Single-residue changes in a minibinder against a YkgJ family protein

The target was a YkgJ family cysteine cluster protein from Planctomycetota.

Target sequence: MADWFEEGLRFECIRCGRCCGGGPGAVWVTPVEAAAIADYLGITLEEFGRRYLRRFASGSLSLTEKPNYDCIFLENGRCAVYPVRPAQCRLFPFWKEHTTSRAAWEEGTGFCPGVGRGRLYTADEIRKILEEQA

Starting binder, the first template: GHNFMSYRALRDELGSIREAVRQGESDDVLARMAERVKDAVKYKLRHSPRGLGLFEQIEKQVRGDKAILLKALSELIAEVPQN

The two are predicted to dock like this:
């Protein structure tokens, strides 16, 4: 019943851009998030969709990628839309698949220099973040 | 690295391949789609011999039997952890 992270986990984003690259993936974007990013960029939602989104067969929307599979918003080693980044990026490293076990955590987040540093997220805070992703 | 090919992302990528097969997409496109997910499958499913075997069958059948390909894709999607 107790989660393996009962003592909490430390994290601090240092804006290093590592999670924005490193191979193919998906960054899920809701319509509300797309609108917020489009507004931040000063473009219409229609233009944002054409330039920055790709659609999966499921109907899900993801940010598109550069030809080298970096996120389209990775610029000069940093996220160009950091203040309005999608929830997936904002809630990293506290994803369901990372928190199922200590091994899953280490394997899924070990690349991030901010993991294990910064403030303590209590187990209750982590559970709340995970519930947001349900 | 592989952190942005979450389990959900992997399932949706495989679903897109399956839909592409249903729509009669070319073998070359199907092969590129399979190649895109290959490293993620090998890493995320490294503890699932069944999953890895299903992906090998997918790789063999992208230029082969599309009914076998569709079945393997559906079974592999089911092997991907929900979380």
């Amino acid at each position: 019943m107790a989660d393996w992270f009962e003592e909490g986990l430390r994290f601090e984003c240092i804006r290093c851009g590592r999670c924005c690259g490193g191979g193919p993936g998906a960054v899920w974007v809701t319509p509300v998030e797309a609108a917020a990013i489009a507004d931040y960029l000063g473009i219409t939602l229609e233009e944002f969709g054409r330039r920055y989104l790709r659609r999966f067969a499921s109907g899900s929307l993801s940010l598109t990628e550069k030809p080298n599979y970096d996120c389209i918003f990775l610029e000069n080693g940093r996220c160009a839309v950091y203040p309005v980044r999608p929830a997936q990026c904002r809630l990293f490293p506290f994803w369901k698949e990372h928190t199922t076990s200590r091994a899953a955590w280490e394997e899924g987040t070990g690349f991030c220099p901010g993991v294990g540093r910064g403030r303590l997220y209590t187990a209750d805070e982590i559970r709340k973040i995970l519930e947001e992703q349900a | 690295g592989h952190n942005f090919m979450s389990y959900r992302a992997l399932r949706d990528e495989l679903g897109s391949i399956r839909e592409a097969v249903r729509q009669g997409e070319s073998d070359d496109v199907l092969a590129r789609m399979a190649e895109r997910v290959k490293d993620a499958v090998k890493y995320k499913l490294r503890h699932s011999p069944r999953g890895l075997g299903l992906f090998e069958q997918i790789e063999k059948q992208v230029r082969g039997d599309k009914a076998i390909l569709l079945k393997a894709l559906s079974e592999l999607i089911a092997e991907v952890p929900q979380n």

All structures and binding effects described here were predicted by computation, and none is an experimental finding.

(1) Changing phenylalanine 4 to proline was predicted to impair recognition of the target. In the binder's N-terminal loop, Phe4 had lain against target Cys19, Val27, Cys89 and Trp95 and formed a backbone hydrogen bond with Ala26. The mutant could not be placed reliably and was dropped. Proline lacks both an aromatic ring and a backbone NH, so it probably could not sustain this arrangement of the loop.

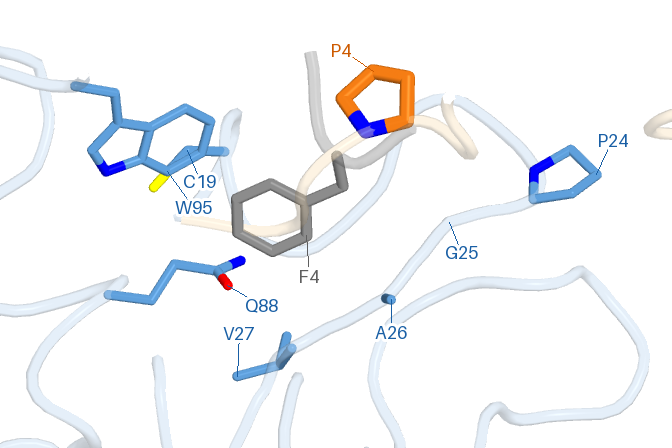
Phenylalanine 4 to proline near target Cys19, Ala26, Val27 and Trp95, with the old side chain gray, the new one orange and target residues blue. Throughout, dashed lines are the polar contacts of just the one model drawn; the discussion ignores those that don't recur across predictions.

(2) Following the change of glutamate 19 to arginine, the binder was expected to bind more weakly. Glu19, in the first helix, had touched only target Ala57, and the mutant had no dependable binding mode. Charge reversal may have contributed, but that contact did not explain the loss. The template was kept.

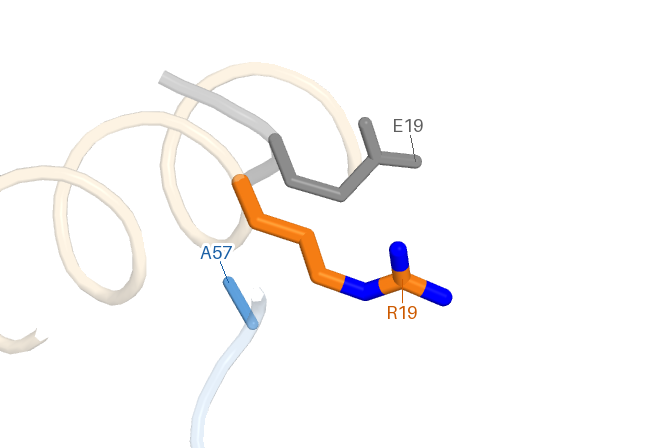
Glutamate 19 to arginine beside target Ala57.

(3) The binder was altered by changing alanine 9 to serine, and its predicted grip loosened. Ala9, in the first helix, had only grazed target Ala26, Trp28 and Phe56. The mutant's placement was uncertain, and it was set aside. A hydroxyl may have been poorly suited to these largely nonpolar surroundings.

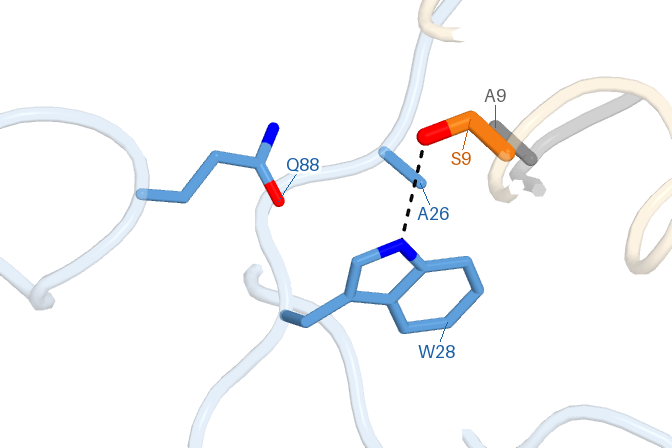
Alanine 9 to serine near target Ala26, Trp28 and Gln88.

(4) For glutamate 13 to leucine, the finding was a decline in predicted binding. Glu13, also in the first helix, had formed a salt bridge with target Arg54 and rested against Phe56, both on a strand. Leucine offered nonpolar contact but no charge, which this template may have needed. No convincing complex emerged, and Glu13 stayed.

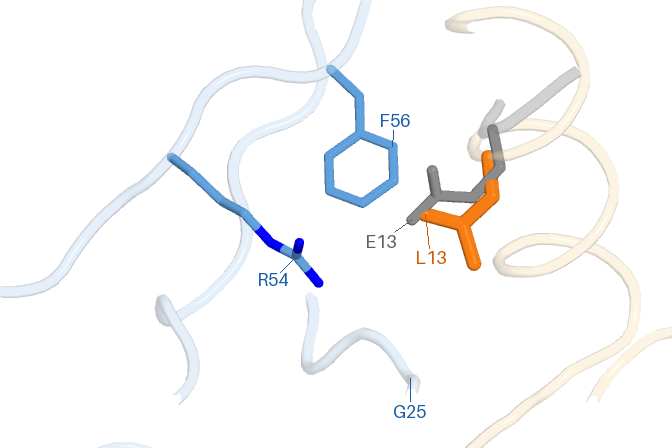
Glutamate 13 to leucine near target Arg54 and Phe56.

(5) The mutant changing alanine 9 to isoleucine registered a large fall in computed affinity. It lacked a reliable orientation and was rejected. The branched side chain may have crowded the space that alanine occupied near target Ala26, Trp28 and Phe56. Together with the serine result, this suggested a preference for a small, nonpolar residue.

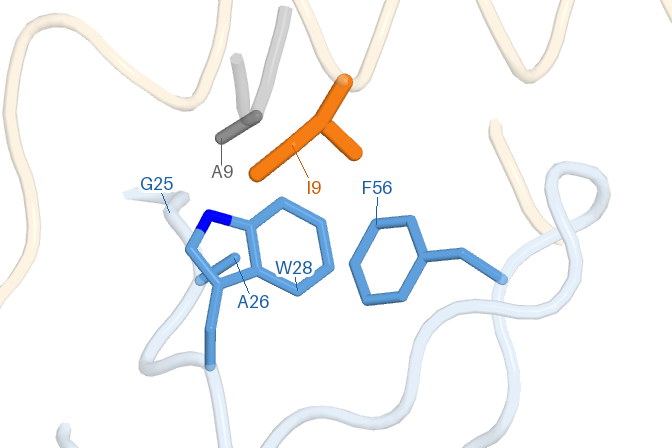
Alanine 9 to isoleucine near target Ala26, Trp28 and Phe56.

(6) Here, changing arginine 36 to methionine sharply lowered predicted binding. From the binder's second helix, Arg36 had contacted target Pro24, hydrogen-bonded to the Gly25 backbone and paired with Glu65. Methionine could not reproduce those polar interactions, whose loss presumably outweighed any relief of repulsion from nearby target Arg54. The mutant found no clear position and was discarded.

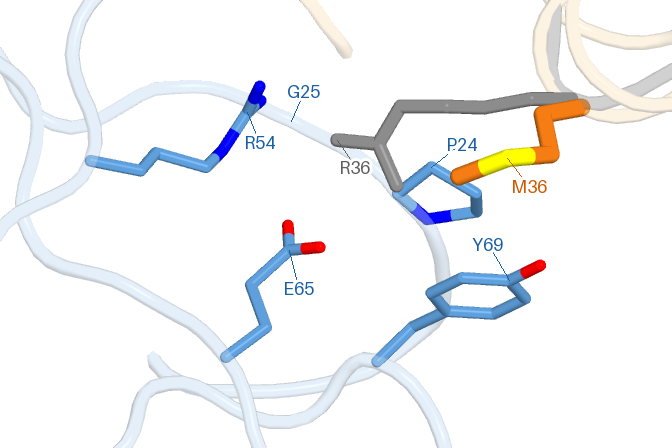
Arginine 36 to methionine, overlaid on the template's pose, near target Pro24, Gly25, Arg54 and Glu65.

(7) With glutamate 13 changed to aspartate, recognition was predicted to deteriorate greatly. No trustworthy complex was obtained, and the template stood. Aspartate preserved the charge but was one methylene shorter, perhaps too short to engage target Arg54 and Phe56 as glutamate had. Negative charge alone was not enough.

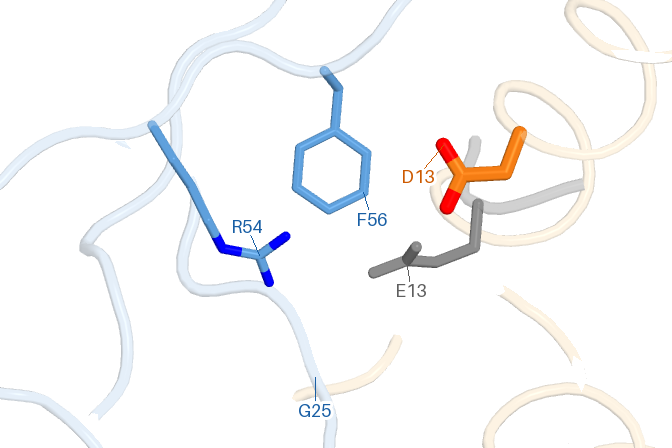
Glutamate 13 to aspartate near target Arg54 and Phe56.

(8) After the change of glutamate 13 to proline, the binder was modelled as binding far more weakly. Proline removed the charge that had paired with target Arg54 and probably also distorted the first helix, since it cannot donate a backbone hydrogen bond. The mutant's orientation was unresolved, and it was not retained.

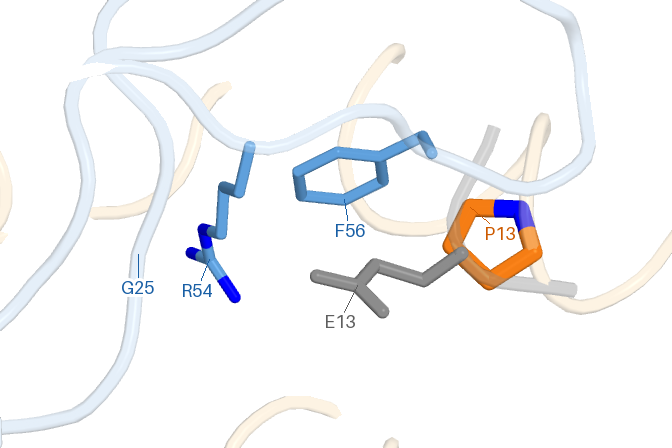
Glutamate 13 to proline near target Arg54 and Phe56.

(9) The binder was modified by changing glutamate 13 to valine, which greatly loosened its predicted hold. Short, uncharged valine could not pair with target Arg54, and the mutant could not be positioned with confidence. This template appeared to depend on both the reach and the charge of Glu13, which was kept.

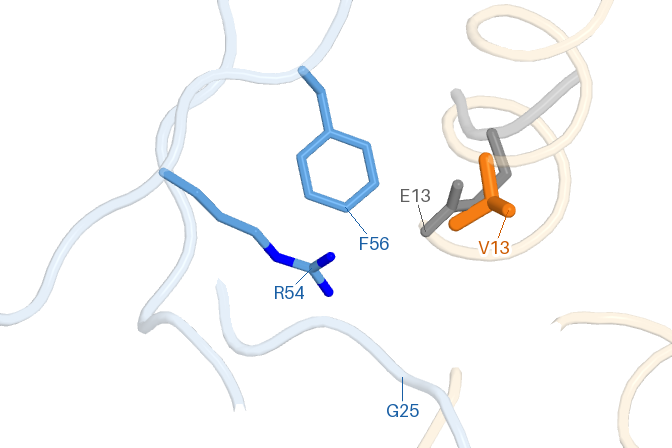
Glutamate 13 to valine near target Gly25, Arg54 and Phe56.

(10) The result for tyrosine 7 to lysine was that predicted binding held about steady. Both residues, early in the first helix, lay against target Glu97 and hydrogen-bonded to it through their own backbone. That bond did not require a particular side chain, which may explain the tolerance. Lysine formed no salt bridge, and Tyr7 remained.

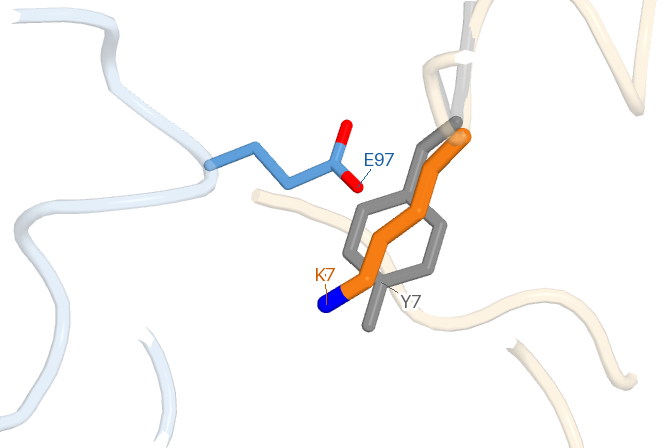
Tyrosine 7 to lysine beside target Glu97.

(11) The mutant changing aspartate 12 to glutamate showed a large rise in computed affinity. In the first helix, Asp12 had sat against target Trp28 and Phe56 and hydrogen-bonded to Ser58. Glu12 kept these contacts and added a hydrogen bond to target Ser60. The extra methylene apparently let the carboxylate reach both serines while the chain stayed against the aromatic rings. This mutant became the template.

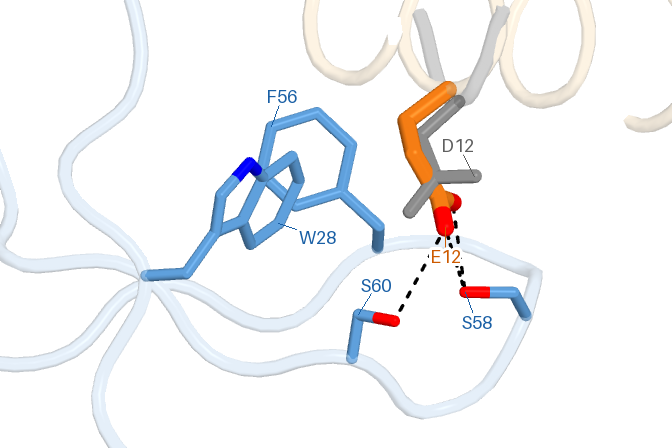
Aspartate 12 to glutamate among target Trp28, Phe56, Ser58 and Ser60.

(12) Here, changing phenylalanine 4 to histidine kept predicted binding roughly level. In the new template, Phe4 touched only target Cys19 and Gly22, having left its earlier site by Val27, Cys89 and Trp95. His4 lay against target Phe111 instead. One modest contact seemed to have replaced another, and the change was not adopted.

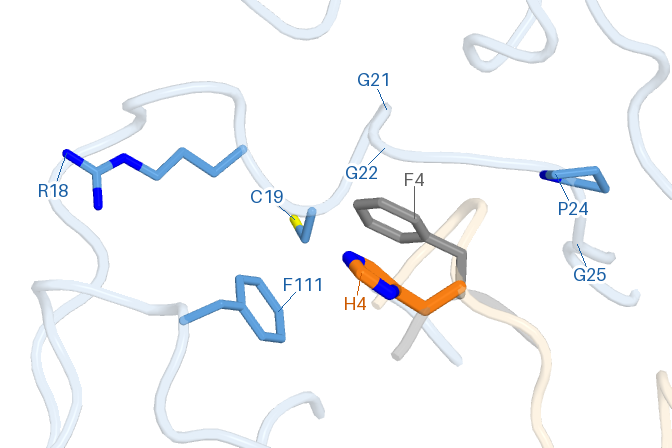
Phenylalanine 4 to histidine near target Cys19, Gly22 and Phe111.

(13) When phenylalanine 4 was changed to proline in this template, recognition was predicted to improve. Pro4 exchanged target Cys19 and Gly22 for Phe111. Binder Gly1 gained a backbone hydrogen bond to target Gln88, while binder His2 gained contact with Cys20 and a hydrogen bond to the Gly23 backbone. Histidine at position 4 had reached Phe111 without benefit, so the gain more likely came from proline shaping the loop. Unlike in mutant 1, Phe4 had no extensive site to lose. This mutant, carrying Pro4 and Glu12, became the template.

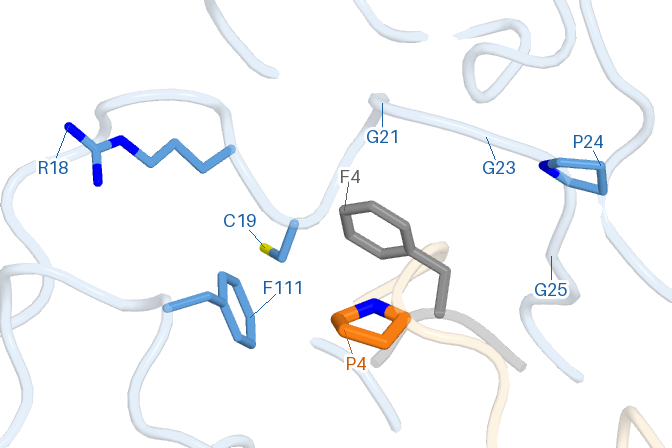
Phenylalanine 4 to proline near target Cys19, Gly23 and Phe111.

(14) Following the change of glutamate 13 to valine in this template, the binder was expected to bind about as strongly as before. Val13 still touched target Phe56, but the Arg54 salt bridge disappeared, as did a hydrogen bond from binder His2 to target Glu65. Binder Ser6 and Arg36 gained contacts with target Trp95 and Tyr69, respectively. The contrast with mutant 9 suggested that a better-anchored interface no longer depended on the salt bridge. Glu13 was retained.

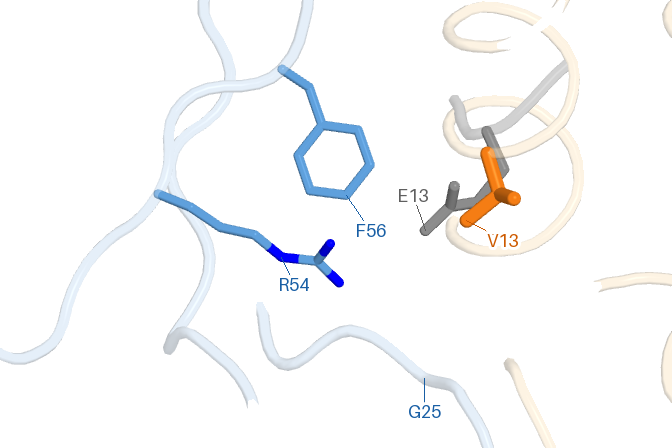
Glutamate 13 to valine beside target Gly25, Arg54 and Phe56.

(15) The binder was altered by changing glycine 1 to lysine, and its predicted grip became much looser. Lys1 gave up glycine's bond to target Gln88 but hydrogen-bonded to the backbones of Cys19, Gly23 and Tyr69, touched Val27 and Cys71, and formed a salt bridge with Glu65. Meanwhile, binder His2 lost target Cys20, Gly23 and Pro24 and moved against Phe111. Despite its many contacts, lysine appeared to have displaced a better-suited neighbor. The change was rejected.

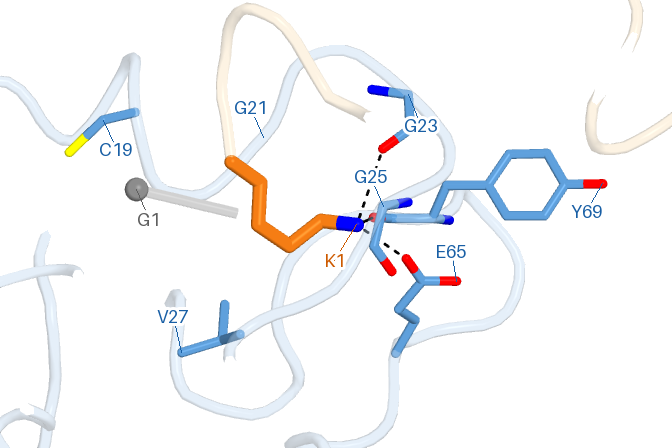
Glycine 1 to lysine near target Cys19, Gly23, Val27, Glu65 and Tyr69.

(16) For glutamate 13 to phenylalanine, the outcome was little difference in predicted binding. The ring lay against target Gly25, Arg54 and Phe56, and binder Arg36 gained contact with target Tyr69. This packing may have offset the lost salt bridge, although the valine result had already suggested that the bridge was now dispensable. The template was unchanged.

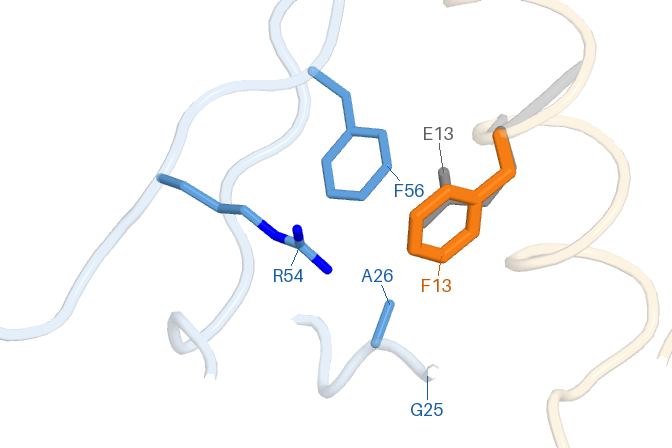
Glutamate 13 to phenylalanine near target Gly25, Arg54 and Phe56.

(17) The mutant changing serine 16 to aspartate registered an increase in computed affinity. In the template's first helix, Ser16 only skimmed target Phe56 and Ala57. Asp16 settled against Phe56 and hydrogen-bonded to the Ala57 backbone, a link that serine had made in the starting binder. The longer side chain probably closed the gap to this target loop. The mutant became the template.

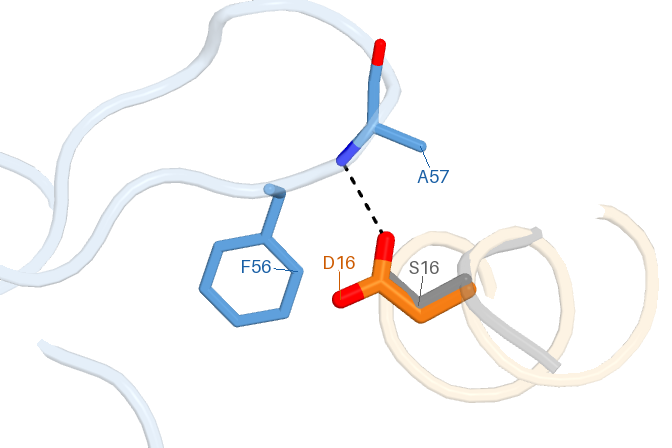
Serine 16 to aspartate beside target Phe56 and Ala57.

(18) Here, changing arginine 8 to tyrosine greatly reduced predicted binding. Both residues, in the first helix, rested against target Trp28 and hydrogen-bonded to Ser60, so the contacts did not explain the result. A cation–π interaction between arginine and the tryptophan ring may have been lost. Arg8 was kept.

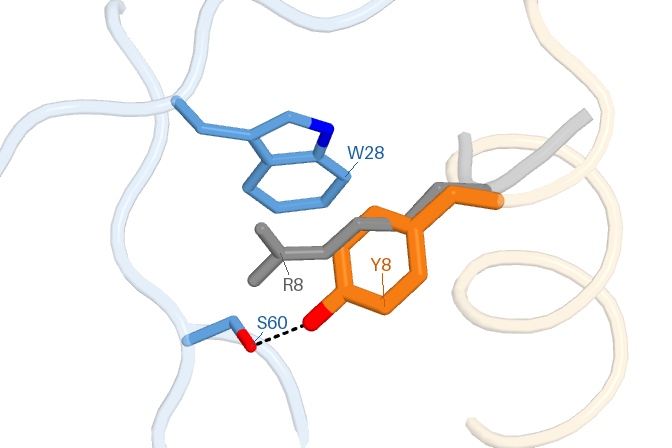
Arginine 8 to tyrosine beside target Trp28 and Ser60.

(19) With glutamate 12 changed to arginine, recognition was predicted to deteriorate severely. No credible binding mode remained, and the change was discarded. Glu12 had fitted against target Trp28 and Phe56 while bonding to Ser58 and Ser60. Arginine, longer and a hydrogen-bond donor rather than an acceptor, probably could not reproduce that fit.

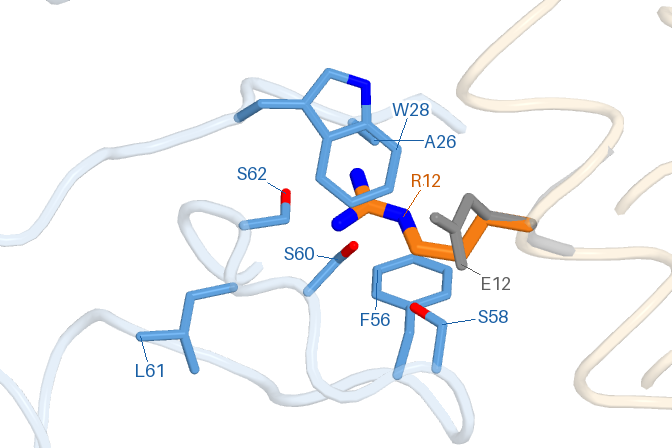
Glutamate 12 to arginine, overlaid on the template's pose, near target Trp28, Phe56, Ser58 and Ser60.

The best design was mutant 17, which combined Pro4, Glu12 and Asp16. It had a confidently modelled interface and was predicted to bind far better than the starting binder.

Final sequence: GHNPMSYRALREELGDIREAVRQGESDDVLARMAERVKDAVKYKLRHSPRGLGLFEQIEKQVRGDKAILLKALSELIAEVPQN

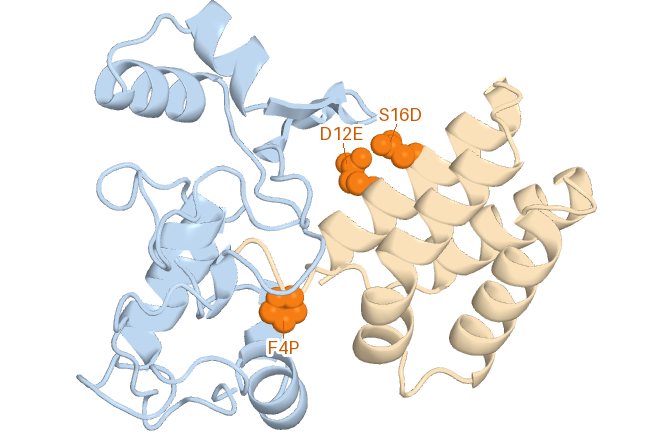
The final complex, with the target pale blue, the binder pale orange and side chains that differ from the start shown as orange spheres.

The predictions favored a first helix fitted to the target surface around Trp28 and Phe56. This called for glutamate at binder position 12 to reach target Ser58 and Ser60, aspartate at 16 for the Ala57 backbone, and arginine at 8 against Trp28. Alanine at 9 and glutamate at 19 were preferred, although tested only in the starting binder. From the second helix, the target's Glu65 appeared to want a positive partner, supplied by Arg36.

At the N-terminus, the predictions favored glycine at 1 and, once Glu12 was present, proline at 4. These left binder His2 and Asn3 hydrogen-bonded to the target backbone around Cys19 and Gly23. Position 7 accepted tyrosine or lysine, while position 13 tolerated the loss of glutamate only after the interface had improved elsewhere.

The predictions argued against lysine at 1, tyrosine at 8, added bulk or polarity at 9, arginine at 12 or 19, methionine at 36, and proline or aspartate at 13. They also favored retesting changes on each new template, since the same substitution could fare differently as the interface shifted.